Nanobody variants against a bacterial HicB-like antitoxin

The target is a bacterial protein containing a HicB-like antitoxin domain: MRYTVIIEKGKTSYGAYVPDLPGCVAVAETEEDVTTLIKEAIEFHIEMIKEEGKHIPKRKTKFLELEVA

The starting binder is this nanobody: QWQLVESGGGLVQAGGSLRLSCTASGFSISTYAFAWYRQTAGNEREWVAFINIYGRANYAKSVKGRFTISRDNAKNTVYLQMNSLKPEDTAVYYCATLEQDLERRRLPEYWGQGTPVTVSS

The two are predicted to dock like this:
Amino acid sequence: MRYTVIIEKGKTSYGAYVPDLPGCVAVAETEEDVTTLIKEAIEFHIEMIKEEGKHIPKRKTKFLELEVA
Amino acid sequence: QWQLVESGGGLVQAGGSLRLSCTASGFSISTYAFAWYRQTAGNEREWVAFINIYGRANYAKSVKGRFTISRDNAKNTVYLQMNSLKPEDTAVYYCATLEQDLERRRLPEYWGQGTPVTVSS
């Protein structure tokens, strides 16, 4: 199962969020740590959805880079 | 309409404790992650602690083991318990939501006035 993750670099921290899983976010001091934390957050978020008997959202976002002027 | 109000700051001696509160009005905190930041004069705001919607927390290295972030959804409030305070913890403390799925907000405009903490030696 795959989800798109957005990582934002701040001045003192990194933030990560998952567009297809609202509320699934993490913050850490390094990119490596935030990547580990957001993976764990995704796994936990999915487990909570399953326990509630709800439909697990499928990935509907894609990463795309476009060069502009 | 949406507001975050920080409170609980003050003057405390080194080694002491304070509990900061961040109370939301106009919305329920139950679906939002939160973070605490702090700022000293002449410096950028520094991330301190984070808590997700399920109560899982993470901390900056400088405060890990001394500070605890928590949430009480029934009281619509996020807390920062600060123990073993050091003079280096002196700052204005701000809470912020980390909402990403409603209008993709980054939250500098939803930072309150902050709550000042002074730790004397």

The site has a strand, target Cys24 to Ala28, and a helical face carrying Leu37, Glu40, Ala41, Phe44, His45 and Met48, with loops at the edges. Binder Trp47 and Phe50 lie against the strand, while binder Tyr54 and Arg56, in the CDR2 loop, meet the helix. Each chain is numbered sequentially, without an antibody numbering scheme. All the structures and binding outcomes here come from computation, and none has been measured. We compare each variant with the reference, meaning the best design so far.

We begin with A33S + Y54L, which is predicted to bind more weakly than the start. Binder Ala33, in CDR1, only grazes target Val25, whereas Tyr54 rests against target Phe44, His45 and Met48 and hydrogen-bonds to the histidine. The variant cannot be placed reliably. Losing the ring is a plausible cause, but the two replacements cannot be separated.

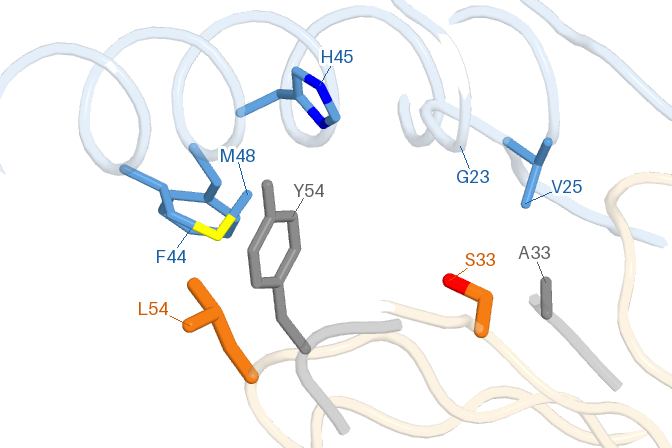
A33S + Y54L near target Val25, Phe44, His45 and Met48, with old side chains gray, new ones orange and target residues blue. The close-ups each come from a single predicted structure, whose polar contacts are dashed; the text counts only contacts that most of the models share.

With Y54V alone, predicted binding is also weaker. There is no trustworthy structure to inspect, but a short, branched valine probably cannot cover target Phe44, His45 and Met48 as the tyrosine does.

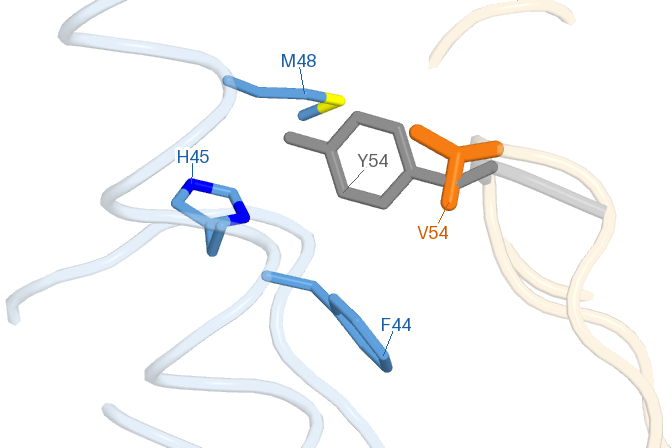
Y54V with target Phe44, His45 and Met48.

N58I comes out behind in the prediction. Binder Asn58, in CDR2, hydrogen-bonds to the backbone of target Val27 and touches Leu37. An isoleucine side chain cannot form that bond, a likely cost, although the variant's placement is uncertain.

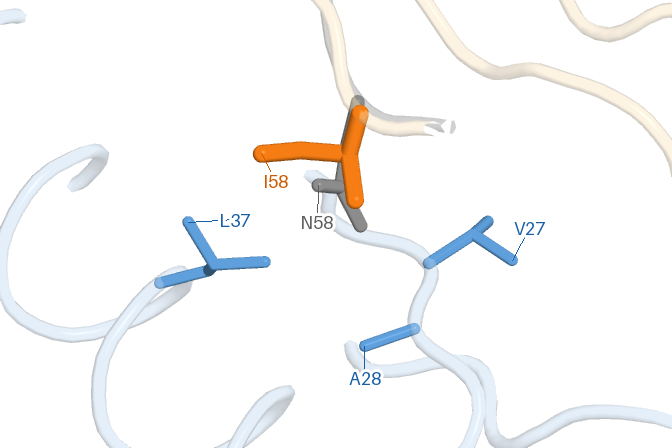
N58I with target Val27, Ala28 and Leu37.

Q100E, in CDR3, leaves predicted binding about the same. Binder Gln100 skims target Leu21, Pro22 and Gly23. Glutamate settles against the last two and hydrogen-bonds to the Gly23 backbone, yet the closer contact brings no clear benefit, so the glutamine stays.

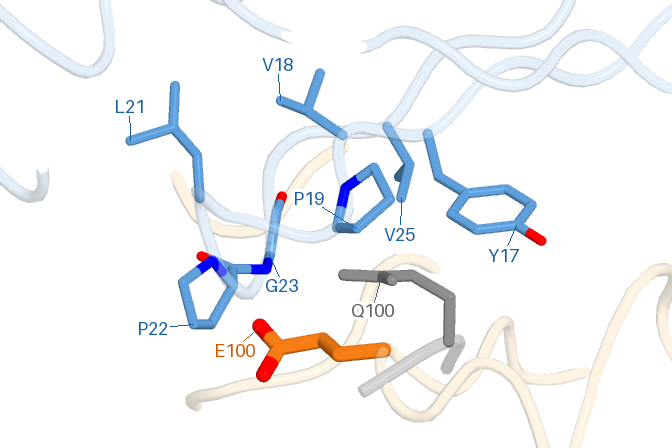
Q100E with target residues including Leu21, Pro22 and Gly23.

L98F comes out level with the reference in the prediction. Leu98, in the binder's CDR3, hardly reaches target Val25 and Val27. Phenylalanine presses against both, and binder Gln100 gains a hydrogen bond to the backbone of target Val18. These contacts do not explain the lack of gain.

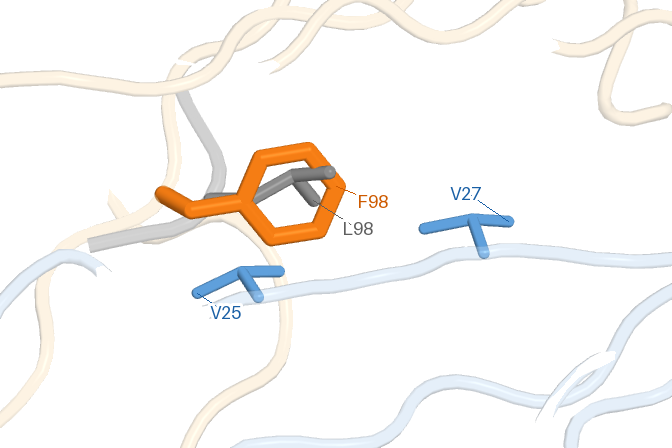
L98F with target Val25 and Val27.

N58S is predicted to bind more tightly and becomes the reference. Serine keeps the hydrogen bond to the backbone of target Val27 and touches Ala28 instead of Leu37. Meanwhile binder Phe50 reaches target Leu37, binder Tyr54 adds a bond to the target His45 backbone, and binder Arg56 lies against target Glu40. The smaller polar side chain may preserve the bond while letting its neighbors settle closer.

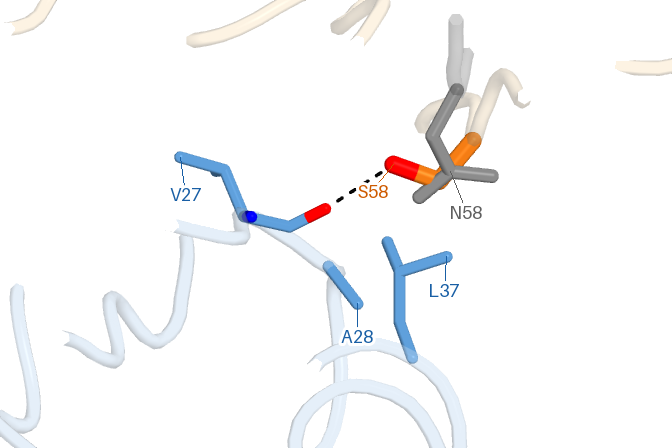
N58S with target Val27, Ala28 and Leu37.

For F50W + I53V, predicted binding is far weaker. Binder Phe50 spans target Val25, Ala26, Val27 and Leu37, while Ile53, also in CDR2, only brushes target His45 and Met48. No dependable complex emerges. Tryptophan may be too bulky for this spot, though the valine could contribute too.

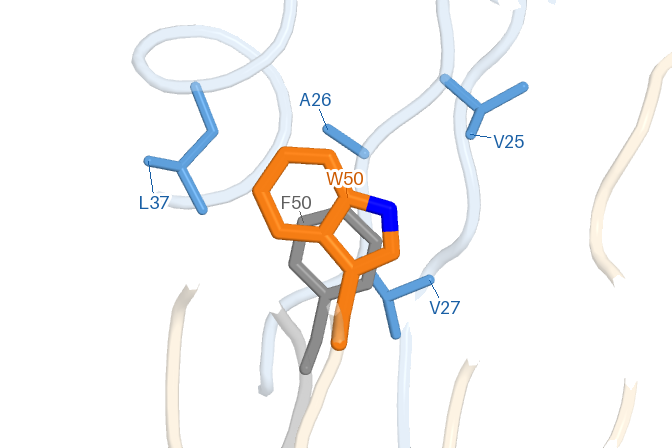
F50W with target Val25, Ala26, Val27 and Leu37.

Y54F comes out ahead in the prediction and is carried forward. Removing the hydroxyl gives up the hydrogen bonds to target His45, but the ring still meets Phe44 and His45 and regains Met48, which the tyrosine in the reference had left. This patch seems to reward a nonpolar ring more than hydrogen bonding, perhaps because burying a hydroxyl means stripping away its water.

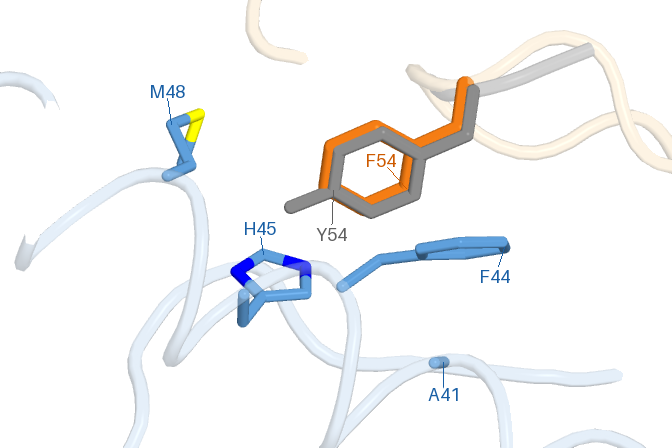
Y54F with target Ala41, Phe44, His45 and Met48.

F54G + L102P is predicted to bind far more weakly. Glycine retains only a faint contact with target Phe44, and binder Phe50 loses target Leu37. In CDR3, Leu102 had rested on target Pro19, whereas proline finds no lasting partner. Both replacements remove nonpolar contact and alter backbone flexibility, so either could matter.

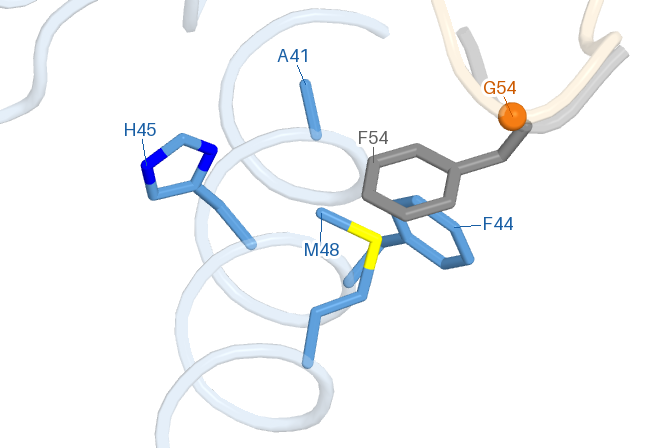
F54G with target Ala41, Phe44, His45 and Met48.

With R56L + L98I, predicted binding is stronger, and both replacements enter the reference. Binder Leu56 gives up the arginine's salt bridge to target Glu40 but still touches that residue and adds Ala41 and Phe44. Binder Ile98 sits firmly on target Val25 and Val27, which leucine only grazed, while binder Ile53 loses target Met48. Better nonpolar coverage probably outweighs the losses, but neither replacement can take the credit alone.

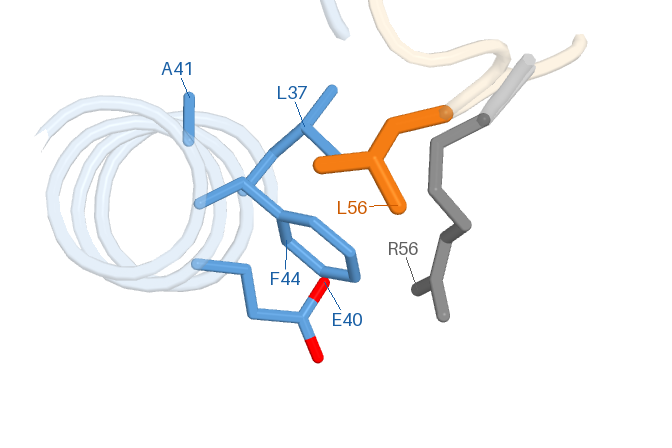
R56L with target Leu37, Glu40, Ala41 and Phe44.

F50I + Q100S falls far behind in the prediction. Binder Ile50 keeps target Val25 and Val27 but misses Ala26 and Leu37. Binder Ser100 lacks the hydrogen bond that glutamine now makes to the target Gly23 backbone and has only glancing contacts. Although binder Ile53 picks up target Gly23 and His45, binder Glu46, Trp47 and Leu56 lose target Thr12, Glu29 and Glu40, respectively. This suggests that the pair unsettles the wider interface.

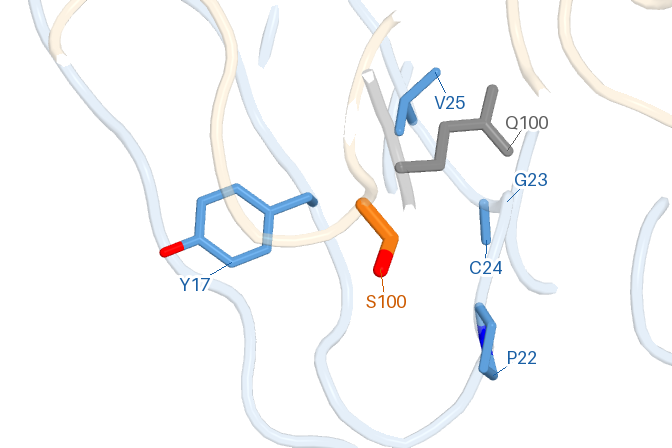
Q100S with target Tyr17, Pro22, Gly23, Cys24 and Val25.

F54Y + L56R restores two starting residues and is predicted to bind more weakly. The hydrogen bond to target His45 and the salt bridge to Glu40 return, while contact with Ala41 goes. Taken together, the nonpolar pair appears to suit this helix better.

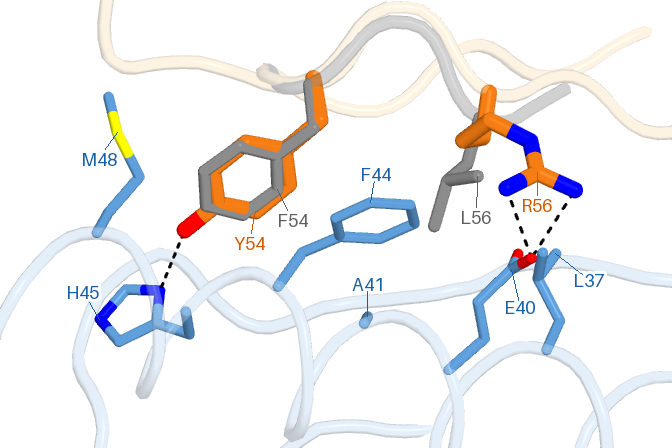
F54Y + L56R with target residues including Glu40, Ala41, Phe44 and His45.

Predicted binding is far weaker with S58I + E103I. Binder Ile58 touches target Ala28 and Leu37 but forfeits the serine's bond to the Val27 backbone. Binder Leu56 gains target Leu37, and binder Glu46 loses target Thr12. Position 103, in CDR3, has no stable contact before or after, so suspicion falls on the missing bond, in line with N58I.

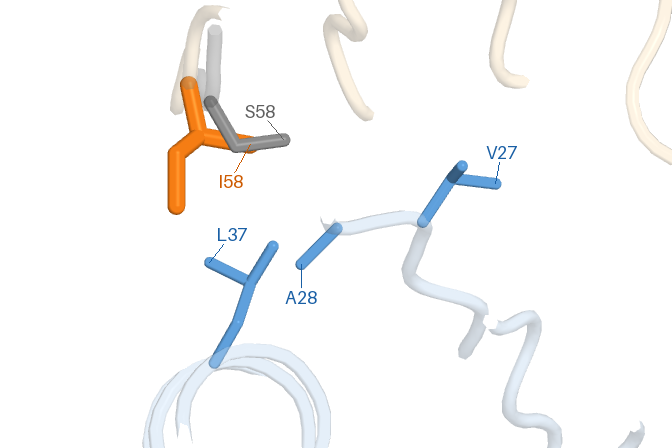
S58I with target Val27, Ala28 and Leu37.

F54V comes out behind in the prediction. Valine holds on to target Phe44 but no longer reaches His45 or Met48, and binder Glu46 loses target Thr12. New contacts from binder Ile53 to target Met48 and binder Leu56 to target Leu37 do not make up the difference. Position 54 apparently needs breadth as well as hydrophobicity.

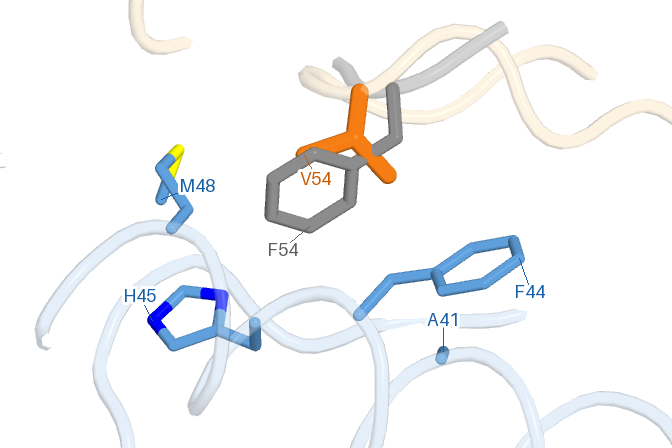
F54V with target Ala41, Phe44, His45 and Met48.

R106G makes little difference to predicted binding. Neither arginine nor glycine at this CDR3 position keeps in touch with the target, and the reference stands.

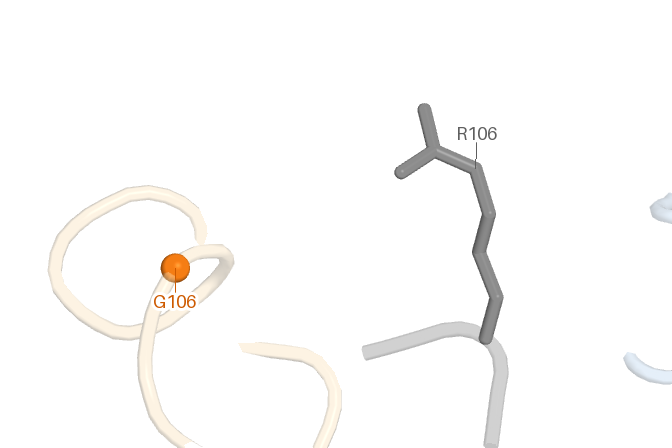
R106G, with the old binder laid onto the new pose and no target residue close enough to draw.

F50R is predicted to bind far more weakly. The variant has no reliable placement, but it would put a charge where the ring covers target Val25, Ala26, Val27 and Leu37. That nonpolar surface probably offers nothing to offset the cost of burying it.

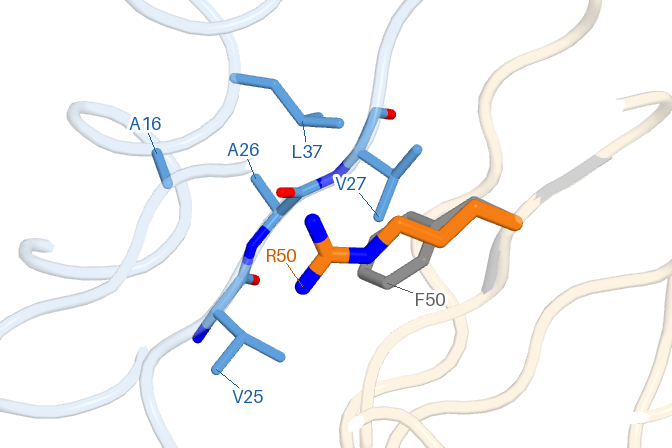
F50R laid onto the earlier design's pose, with target Ala16, Val25, Ala26, Val27 and Leu37.

N52L lands far behind in the prediction, with no convincing bound arrangement. Binder Asn52, in CDR2, only lightly contacts target Val25 and Ala41, which hardly explains so large a loss. Leucine might crowd the space or change the shape of the loop.

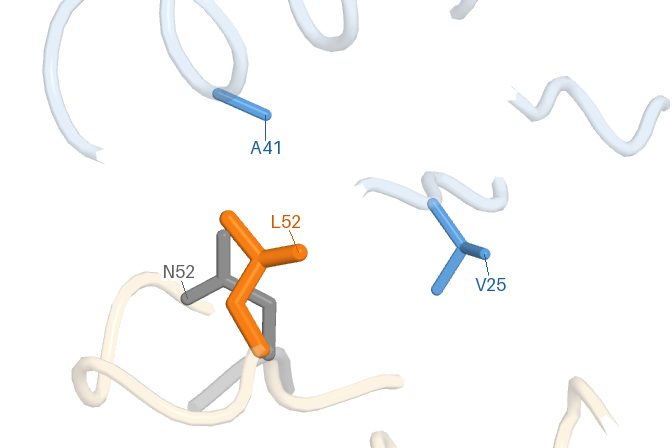
N52L with target Val25 and Ala41.

For A33I + S58R, predicted binding is much weaker, and the complex is again uncertain. Both replacements enlarge small binder residues, one beside target Val25 and the other bonded to the backbone of target Val27. Crowding at either place, or loss of that bond, could be responsible.

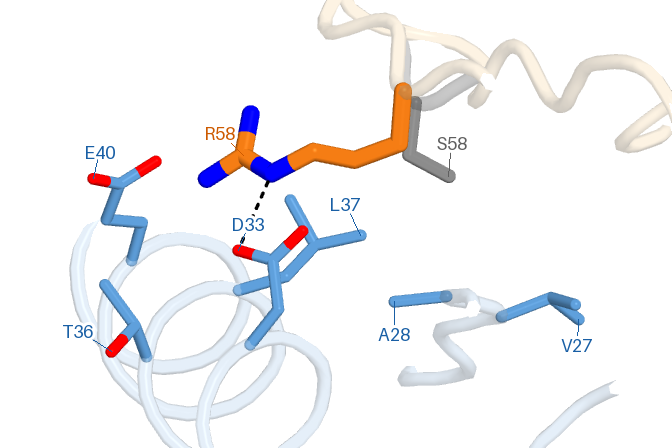
S58R with target Val27, Ala28, Asp33, Thr36, Leu37 and Glu40.

R105F is predicted to bind about as well as the reference and is not kept. Binder Arg105, in CDR3, just brushes target Glu8 and Tyr17, and phenylalanine makes no persistent contact, so those fringe contacts seem to count for little.

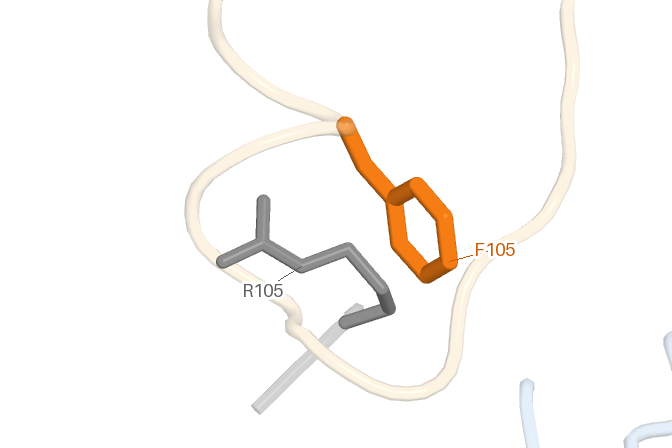
R105F, with the old binder laid onto the new pose and no target residue near enough to show.

The best design overall carries Y54F + R56L + N58S + L98I: QWQLVESGGGLVQAGGSLRLSCTASGFSISTYAFAWYRQTAGNEREWVAFINIFGLASYAKSVKGRFTISRDNAKNTVYLQMNSLKPEDTAVYYCATIEQDLERRRLPEYWGQGTPVTVSS

It comes out far ahead of the start in the prediction, with moderate confidence in its modelled interface.

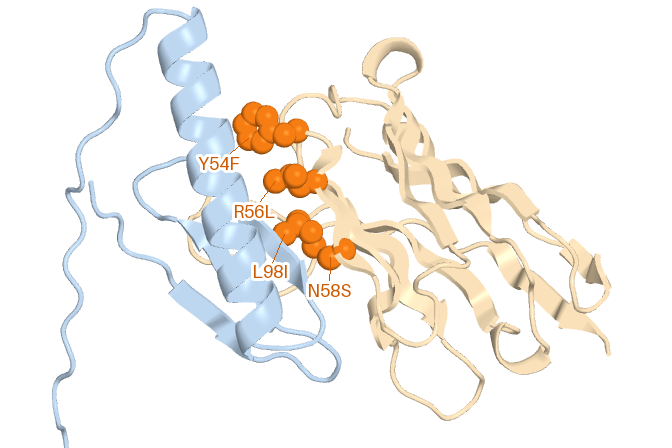
The whole final complex, with the target pale blue, the binder pale orange and the side chains that differ from the start as orange spheres.

So what does this target want from a binder? Along its strand, the predictions favor phenylalanine at binder position 50 and a small hydrogen-bonding residue at 58, where serine meets the backbone of target Val27. On its helix, they favor a nonpolar aromatic ring at binder position 54, covering target Phe44, His45 and Met48. Binder Leu56 and Ile98, favored as a pair, extend the nonpolar contact across helix and strand. Around this core, binder Gln100 bonds to target Gly23, and framework residues Glu44, Glu46, Trp47 and Lys61 engage the target loops around Lys11, Thr12 and Glu29, though no variant tests those framework positions.

The predictions tolerate the replacements tried at binder positions 105 and 106. They argue against a charge at 50, leucine at 52, a small side chain at 54 and isoleucine at 58. Less directly, through paired replacements, they also argue against resizing Phe50 or adding bulk at 33 and 58.